Reading a nanobody interface on a DUF3499 family protein, one mutation at a time

The surface that this binder covers is a patch of strands and loops, with tryptophans at one side, a greasy stretch with a proline at the other, and charged residues around the edges. It belongs to a DUF3499 family protein from Actinomycetota, and the sequence used may be one domain of it. The binder is a nanobody, a single antibody domain that makes most of its contacts through three loops, CDR1 to CDR3. Structures and binding effects alike are computed, the effects from a structure prediction model's scoring of the interface, and nothing here is measured.

Target sequence: MAPNCYRCGKTASAWMAIDYQNRRVWLWDINITAPHEVLSALCRHHADHLAPPIKWTLFDRRNVTEMFQSDKESGAA
Starting nanobody: QVQLVETGGGLVQAGGSLRLSCAASGNISSILVDGWFRQAPGKQRELVAAIATSGRTSYADSVKGRFTISRDNTKGSVYLQMNSLKPEDTAVYYCAAWRVTESGTLSVYWGRGTQVTVSS

Folding the sequences together gives this model.
């Protein structure tokens, strides 16, 4: 079951994490299962419009894939 | 990389208590969420409790009010206090950690598991 966006309740497409020590915000595509109540999930809209706090860095790792090596089976994608 | 080792499992009578510990080694500052999962024979692995570095927690309905997850942020140790144990709590309990790897990937690491057996 796909998680819901913590901001609006729509289907999420991204995991978000906040690294306070290094002032970083991370985004990833949802490609692993995680406890959504404690790791924030965002829909595409809220992930696309995420604005980190001033002097923080956003690392948007969505759509980061290896070329064909991450898909051993061409028909599986 | 992070390595996780569970301790504290064992045999206990129904109504009793156990405290599970999960010791993390390696780069514990990269851990975002710690969790406890369990798997009974013939069943799927299920979330028992999770805690984020922010302190937010989540519990399976079947354990709410009986189990408490906590974390020592300086040691990177995670605990599961299990009270009022029932035979249906019998399972292998696994510690898990979600972290950001050095390459920037979100990954999960699992411990080997510790057996908890609750006798009636």
């Amino acid at each position: 079951m796909a998680p819901n966006c913590y901001r609006c309740g729509k289907t999420a497409s991204a995991w978000m994490a906040i690294d306070y020590q290094n002032r970083r915000v991370w985004l990833w595509d949802i490609n692993i299962t995680a406890p959504h109540e404690v790791l924030s999930a965002l829909c595409r809209h809220h992930a696309d419009h995420l604005a980190p706090p001033i002097k923080w860095t956003l690392f948007d790792r969505r759509n980061v894939t290896e070329m064909f090596q991450s898909d051993k089976e061409s028909g599986a994608a | 990389q992070v390595q996780l080792v569970e301790t504290g499992g064992g045999l206990v009578q129904a109504g009793g208590s156990l405290r599970l510990s999960c010791a993390a080694s390696g780069n514990i500052s990269s851990i975002l969420v710690d969790g406890w999962f369990r798997q009974a024979p013939g069943k799927q692995r299920e979330l028992v409790a999770a805690i984020a570095t922010s302190g937010r927690t989540s519990y399976a309905d079947s354990v709410k009010g009986r189990f408490t997850i906590s974390r020592d942020n300086t040691k990177g140790s995670v605990y599961l206090q299990m009270n009022s144990l029932k035979p249906e709590d019998t399972a292998v309990y696994y510690c898990a950690a979600w972290r950001v790897t050095e390459s920037g990937t979100l990954s999960v690491y699992w411990g080997r598991g510790t057996q908890v057996t609750v006798s009636s």

Residues are numbered sequentially along each chain. In the starting model, CDR1 places L32 against the target's A17 and W28, and V33 against P35, V38 and L39. CDR2 adds small contacts around V38 and E37. CDR3 brings W98 to T33, A34 and P35, V100 to W26 and W28, and L106 to W15, W28 and I32. Each mutant below is compared with the parent, meaning the best design so far.

What might a negative charge do at the edge of CDR2? The first mutant carries S58E and, in CDR3, V108I. In the parent, S58 rests on the target's E37, while V108 only grazes I32. Predicted binding is essentially unchanged, so the parent stays. E58 now reaches P35 and E37, its side chain hydrogen-bonding to the backbone of H36 and E37, and I108 packs against I32 as the pose shifts. Placing an acid beside the acidic E37 may offset what the new contacts offer.

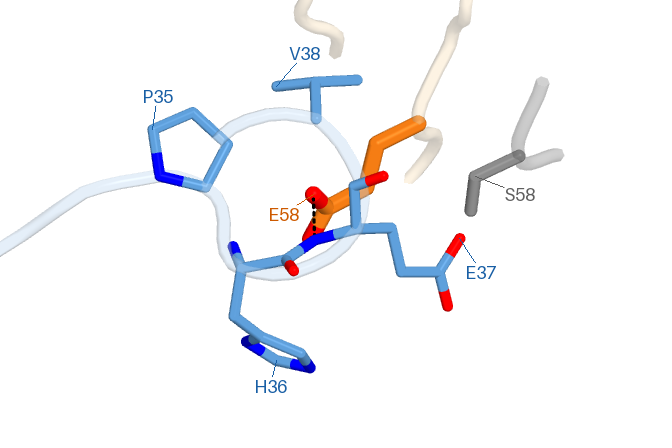
Close-up of S58E, with the old side chain in gray, the new one in orange and the target's P35, H36, E37 and V38 in blue. Here and below, any dashes link polar atoms that lie close in one sampled model; a bond that most other predictions lack is treated as absent in the text.

Can CDR3 do without its valines? This mutant combines V100P and V108A. V100 lies on the target's W26 and W28, and V108 brushes I32. The pair comes out ahead in the prediction and becomes the parent. P100 keeps only W26, and A108 has no steady contact, but the pose shifts: L32 now meets D19 and W26 as well as W28, and T53's side chain hydrogen-bonds to the backbone of I18. Proline's rigidity may steady the loop, though the two mutations cannot be told apart.

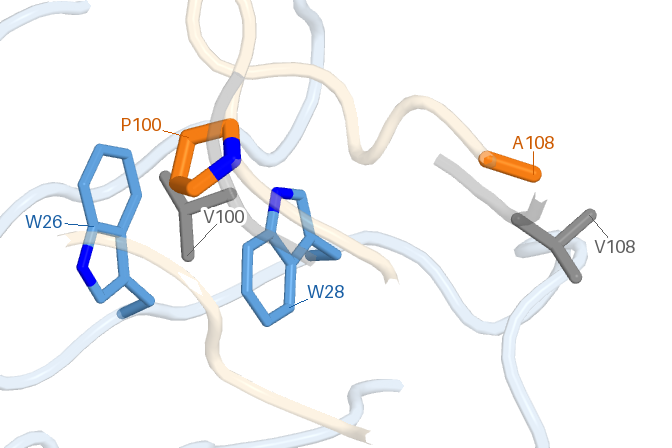
Close-up of V100P and V108A, with the target's W26 and W28.

Is one aromatic ring as good as another? W98F is tried together with S103T, both in CDR3. W98 hydrogen-bonds to the target's T33 and packs on A34 and P35, and the backbone of S103 hydrogen-bonds to R61. A large predicted loss follows, and the parent is kept. F98 touches only P35, and T103 merely skims V64. Phenylalanine is smaller than tryptophan and cannot hydrogen-bond through its side chain, which probably matters, but S103T may share the blame.

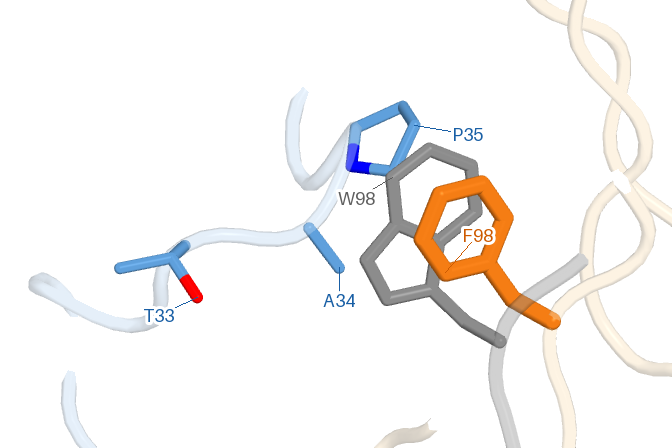
Close-up of W98F, with the target's T33, A34 and P35.

How much bulk will CDR3 accept? The next mutant has P100V and G104I. P100 packs on the target's W26, and G104 offers its backbone as a hydrogen-bonding partner to W28. Binding is predicted to be far weaker, so neither mutation is carried forward. The model no longer places this binder with confidence, leaving no contacts to explain the drop. Valine also stood at 100 in the starting design, which was placed there, so P100V alone is not an obvious culprit.

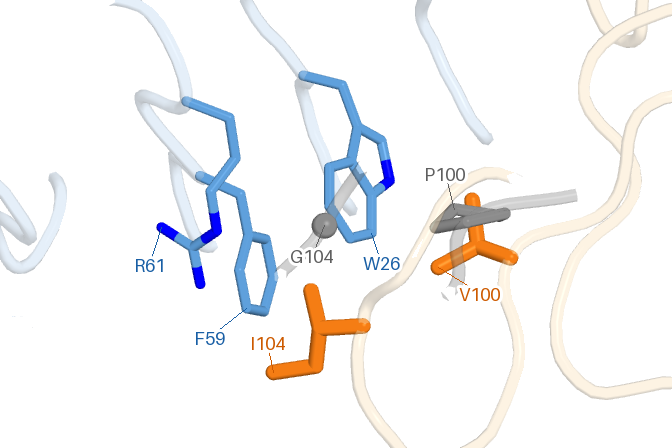
Close-up of P100V and G104I, the mutant laid onto the earlier design's pose, with the target's W26, F59 and R61.

Would a longer, more flexible greasy side chain serve CDR1 as well? L32M is made alone. L32 sits among the target's D19, W26 and W28. The mutation is expected to hurt, and the parent remains. M32 still meets both tryptophans but drops D19, and the backbone hydrogen bond from G104 to W28 disappears too. Methionine's extra flexibility may make it a less snug fit here.

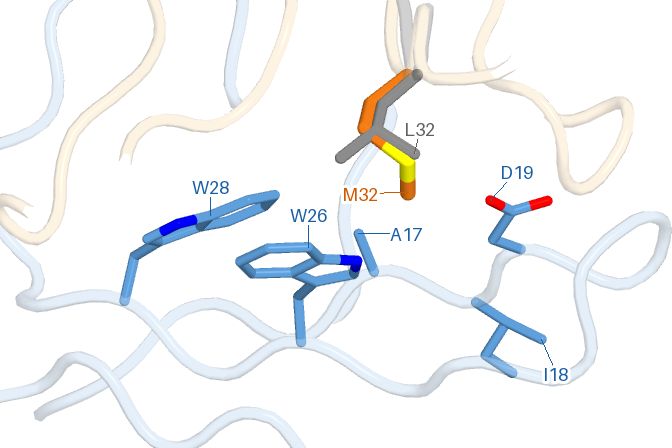
Close-up of L32M, with the target's A17, I18, D19, W26 and W28.

What does one more carbon do next door? V33I is another single mutation in CDR1, where V33 packs on the target's P35 and V38. Predicted binding is stronger, and I33 enters the parent. It holds both old contacts and adds L39, while framework residue L47 lets go of P35. The likely reason is simple: isoleucine offers more nonpolar surface to a nonpolar pocket.

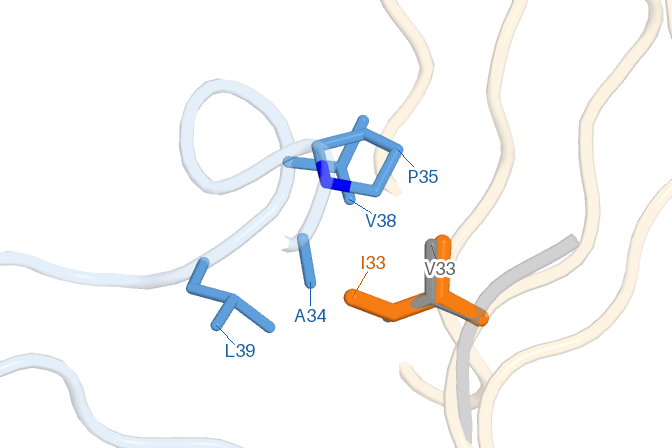
Close-up of V33I, with the target's A34, P35, V38 and L39.

Could a proline work in CDR1, and an acid in CDR3? This mutant joins L32P to G104D. L32 leans on the target's W26 and W28, and the backbone of G104 hydrogen-bonds to W28. The prediction is a heavy loss, and the parent does not change. Once more the binder has no reliable placement, so the contacts cannot say why. Proline covers less than leucine and is more rigid, a plausible handicap, but G104D came with it.

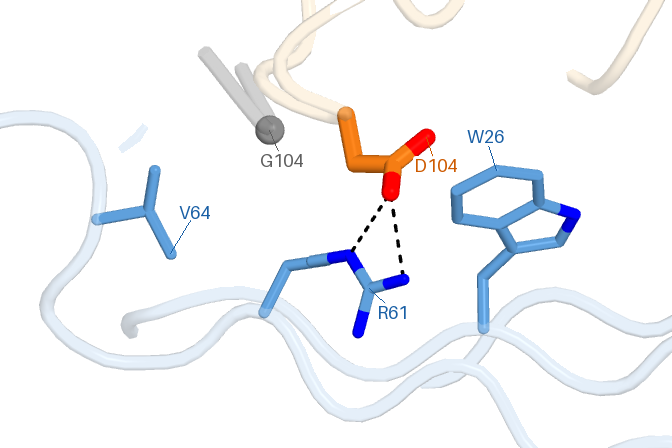
Close-up of G104D, with the target's W26, R61 and V64.

Should CDR2 be greasier at one position and negative at another? Here S54V meets R56D. S54 just grazes the target's I18, Y20 and V38. R56 does more: it packs on V38, and its side chain hydrogen-bonds to S40 and to the backbone of L39. The mutant falls far behind in the prediction and is set aside. V54 gains packing on I18 and Y20, but D56 hardly reaches V38, and T53 loses its hydrogen bond to the backbone of I18. A short, charged side chain is probably a poor partner for greasy V38, although S54V's part is unresolved.

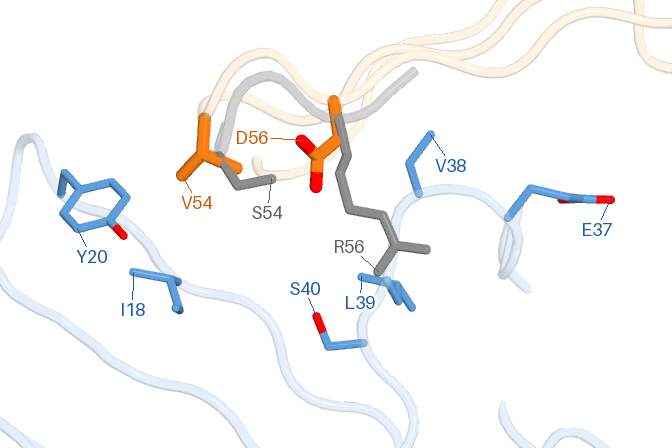
Close-up of S54V and R56D, with the target's I18, Y20, E37, V38, L39 and S40.

Does valine suit the edges of the site? S58V and G104V are made together. S58 skirts the target's E37 and V38, and G104 has its backbone hydrogen bond to W28. The model sees no real difference, and the parent stays. V58 now packs on E37 and V38, and V104 on R61, but the hydrogen bond to W28 is gone and L106 loses A34. Gains and losses may simply cancel.

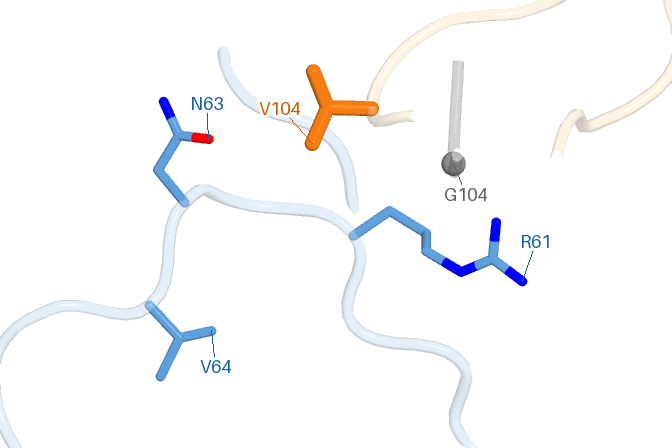
Close-up of G104V, with the target's R61, N63 and V64.

Can an idle residue be put to work? S30N changes a CDR1 serine that has no steady contact with the target. The result is a predicted loss, and S30 is retained. N30 does find a hydrogen bond, to the target's R24, but the pose shifts, the backbone hydrogen bond from S29 to N22 breaks, and L106 leaves A34. The new bond probably does not pay for what the shift costs.

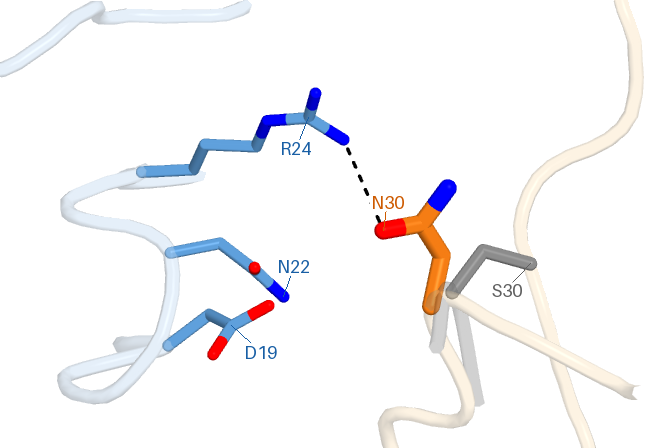
Close-up of S30N, the old binder laid onto the new pose, with the target's D19, N22 and R24.

What if G104 had a polar side chain? G104N is tested by itself, replacing a glycine whose only listed contact is the backbone hydrogen bond to the target's W28. This mutant comes out ahead in the prediction and is the new parent. The side chain of N104 hydrogen-bonds to D29, both to its side chain and to its backbone, and packs on D29 and R61. T101 gains a backbone hydrogen bond to R61, and L106 trades A34 for I32. An uncharged polar group seems well matched to this charged corner.

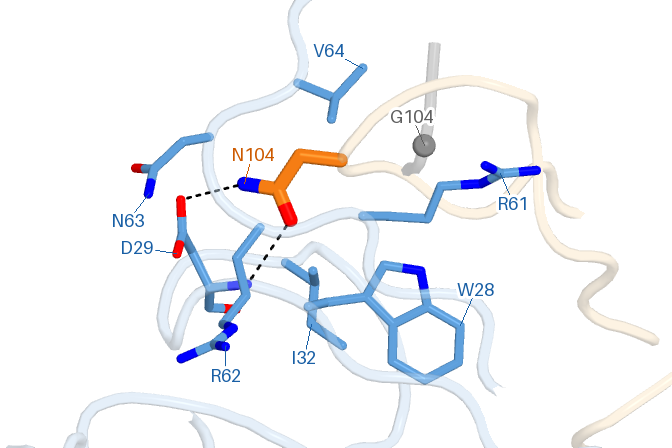
Close-up of G104N, the old binder laid onto the new pose, with the target's W28, D29, I32, R61, R62, N63 and V64.

Is the arginine of CDR2 worth keeping? The mutant has R56L and T57D. R56 packs on the target's V38 and hydrogen-bonds through its side chain to S40 and the backbone of L39; T57 only brushes V38. The pair is expected to help, and both mutations are carried forward. L56 keeps V38 while giving up the hydrogen bonds, D57 still just brushes V38, and A50 now packs there too. Leucine's nonpolar side chain probably suits V38, but T57D may also contribute.

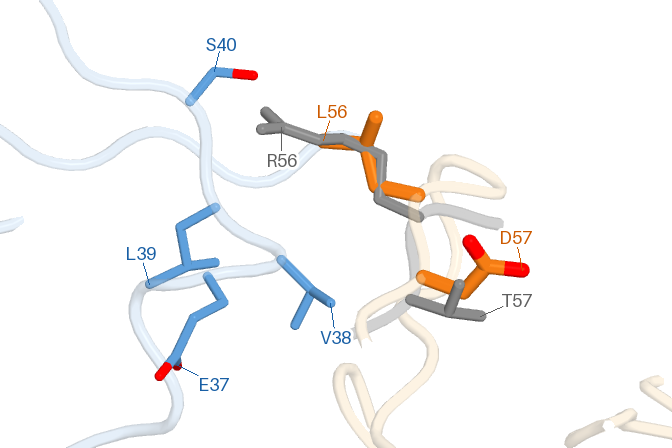
Close-up of R56L and T57D, with the target's E37, V38, L39 and S40.

Does N104 still matter in this changed setting? N104G removes the side chain that hydrogen-bonds to the target's D29 and packs on D29 and R61. Predicted binding is weaker, so N104 stays. G104 only skims W28, R61 and V64, and T101 loses its backbone hydrogen bond to R61. The polar side chain likely earns its place, since this single mutation undoes an earlier single one and the prediction reverses with it.

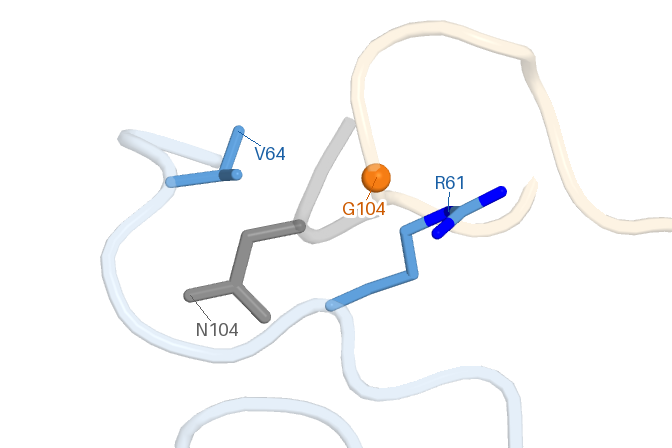
Close-up of N104G, the old binder laid onto the new pose, with the target's R61 and V64.

Can the tryptophan side be rebuilt from both loops? L32S, in CDR1, is paired with L106F, in CDR3. L32 touches the target's D19, W26 and W28, and L106 lies on W28. A severe loss is predicted, and the parent is unchanged. The binder is not confidently placed, so no new contacts can be read. Small, polar serine is a doubtful substitute beside tryptophans, but L106F cannot be cleared.

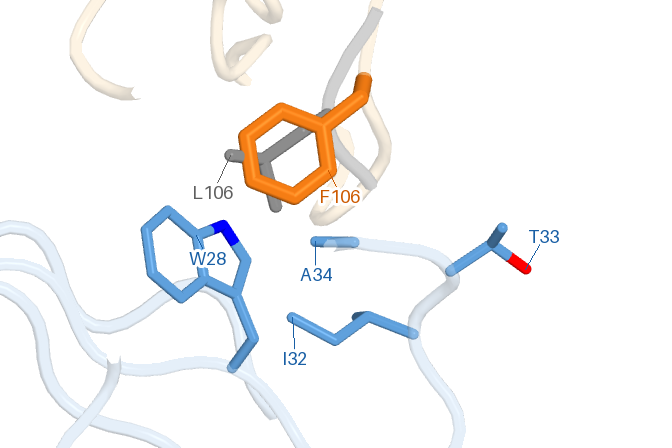
Close-up of L106F, the mutant laid onto the earlier design's pose, with the target's W28, I32, T33 and A34.

Is the extra carbon at 33 still useful? I33V takes it away from a residue packed on the target's P35, V38 and L39. The mutant lands behind the parent in the prediction, and I33 is kept. V33 holds P35 and V38 but loses L39, in keeping with the idea that this pocket rewards nonpolar surface.

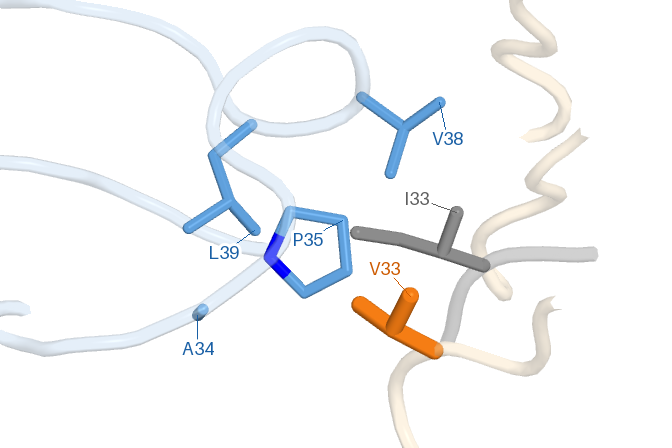
Close-up of I33V, with the target's A34, P35, V38 and L39.

What happens when two positions both receive rings? S58H joins L106F. S58 packs on the target's E37, and L106 on W28. The outcome is a large predicted loss, and the parent holds. Yet H58 still packs on E37, and F106 touches I32 and A34 as well as W28. The contacts do not explain the result, and the two mutations are not separated.

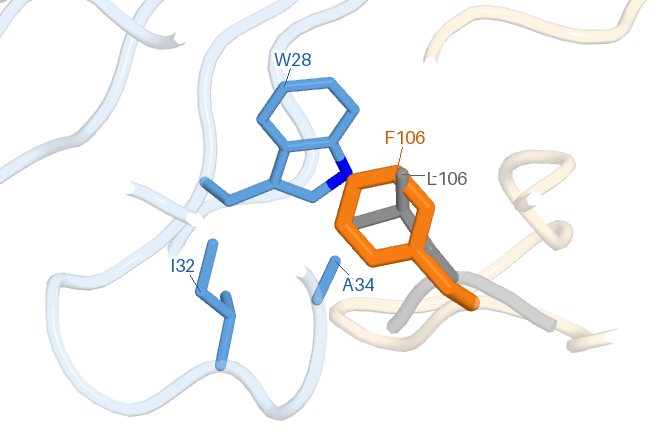
Close-up of L106F, with the target's W28, I32 and A34.

Does restoring a threonine change the picture at 104? This mutant has D57T and N104G. D57 barely meets the target's V38, while N104 holds D29 and packs on R61. The prediction is again a loss, and the parent survives. T57 brushes V38 just as D57 did; G104 makes only glancing contacts, and T101 again loses R61. Since N104G alone also hurts, it probably accounts for much of this, leaving little to learn about D57.

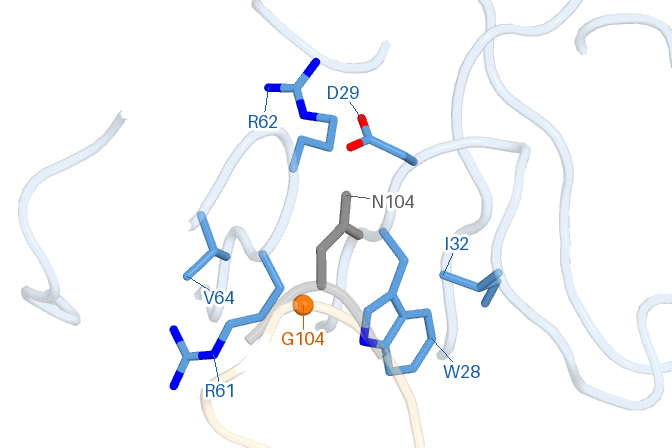
Close-up of N104G, with the target's W28, D29, I32, R61, R62 and V64.

The parent standing at the end carries V33I, R56L, T57D, V100P, G104N and V108A. Its predicted binding is far stronger than that of the starting design, and its interface is modelled with confidence.

Final nanobody: QVQLVETGGGLVQAGGSLRLSCAASGNISSILIDGWFRQAPGKQRELVAAIATSGLDSYADSVKGRFTISRDNTKGSVYLQMNSLKPEDTAVYYCAAWRPTESNTLSAYWGRGTQVTVSS

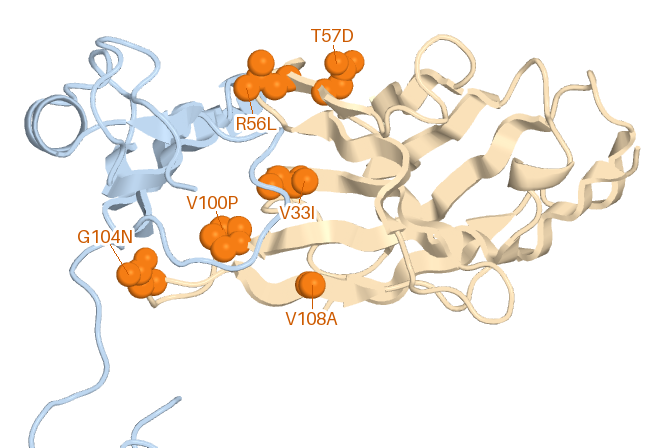
The whole final complex, target in pale blue and binder in pale orange, with the side chains that differ from the start as orange spheres.

So what does this target want from a binder? On the tryptophan side, the predictions favor leucine at 32, against the target's D19, W26 and W28: methionine alone is worse, and proline and serine each appear in a badly losing pair. Around P35, V38 and L39 they favor nonpolar side chains, with isoleucine better than valine at 33 in both directions. Leucine at 56 fits the same pattern, though it arrived with T57D, and aspartate there is best avoided, with the caution that it was tried only beside S54V.

Near D29 and R61, the predictions favor asparagine at 104, the other position backed by single mutations both ways. Valine there, tried with S58V, only matched glycine, while isoleucine and aspartate fell in losing pairs. W98 looks worth keeping for its reach to T33, A34 and P35, and P100 with A108 is favored as a pair. Leucine at 106 is the safer choice, since both mutants with phenylalanine lost heavily, each with a companion. At the rim, S58 gains nothing clear from glutamate or valine, and S30 is better left alone. The broader lesson is that a new contact is not always a gain: what the rest of the interface gives up counts as well.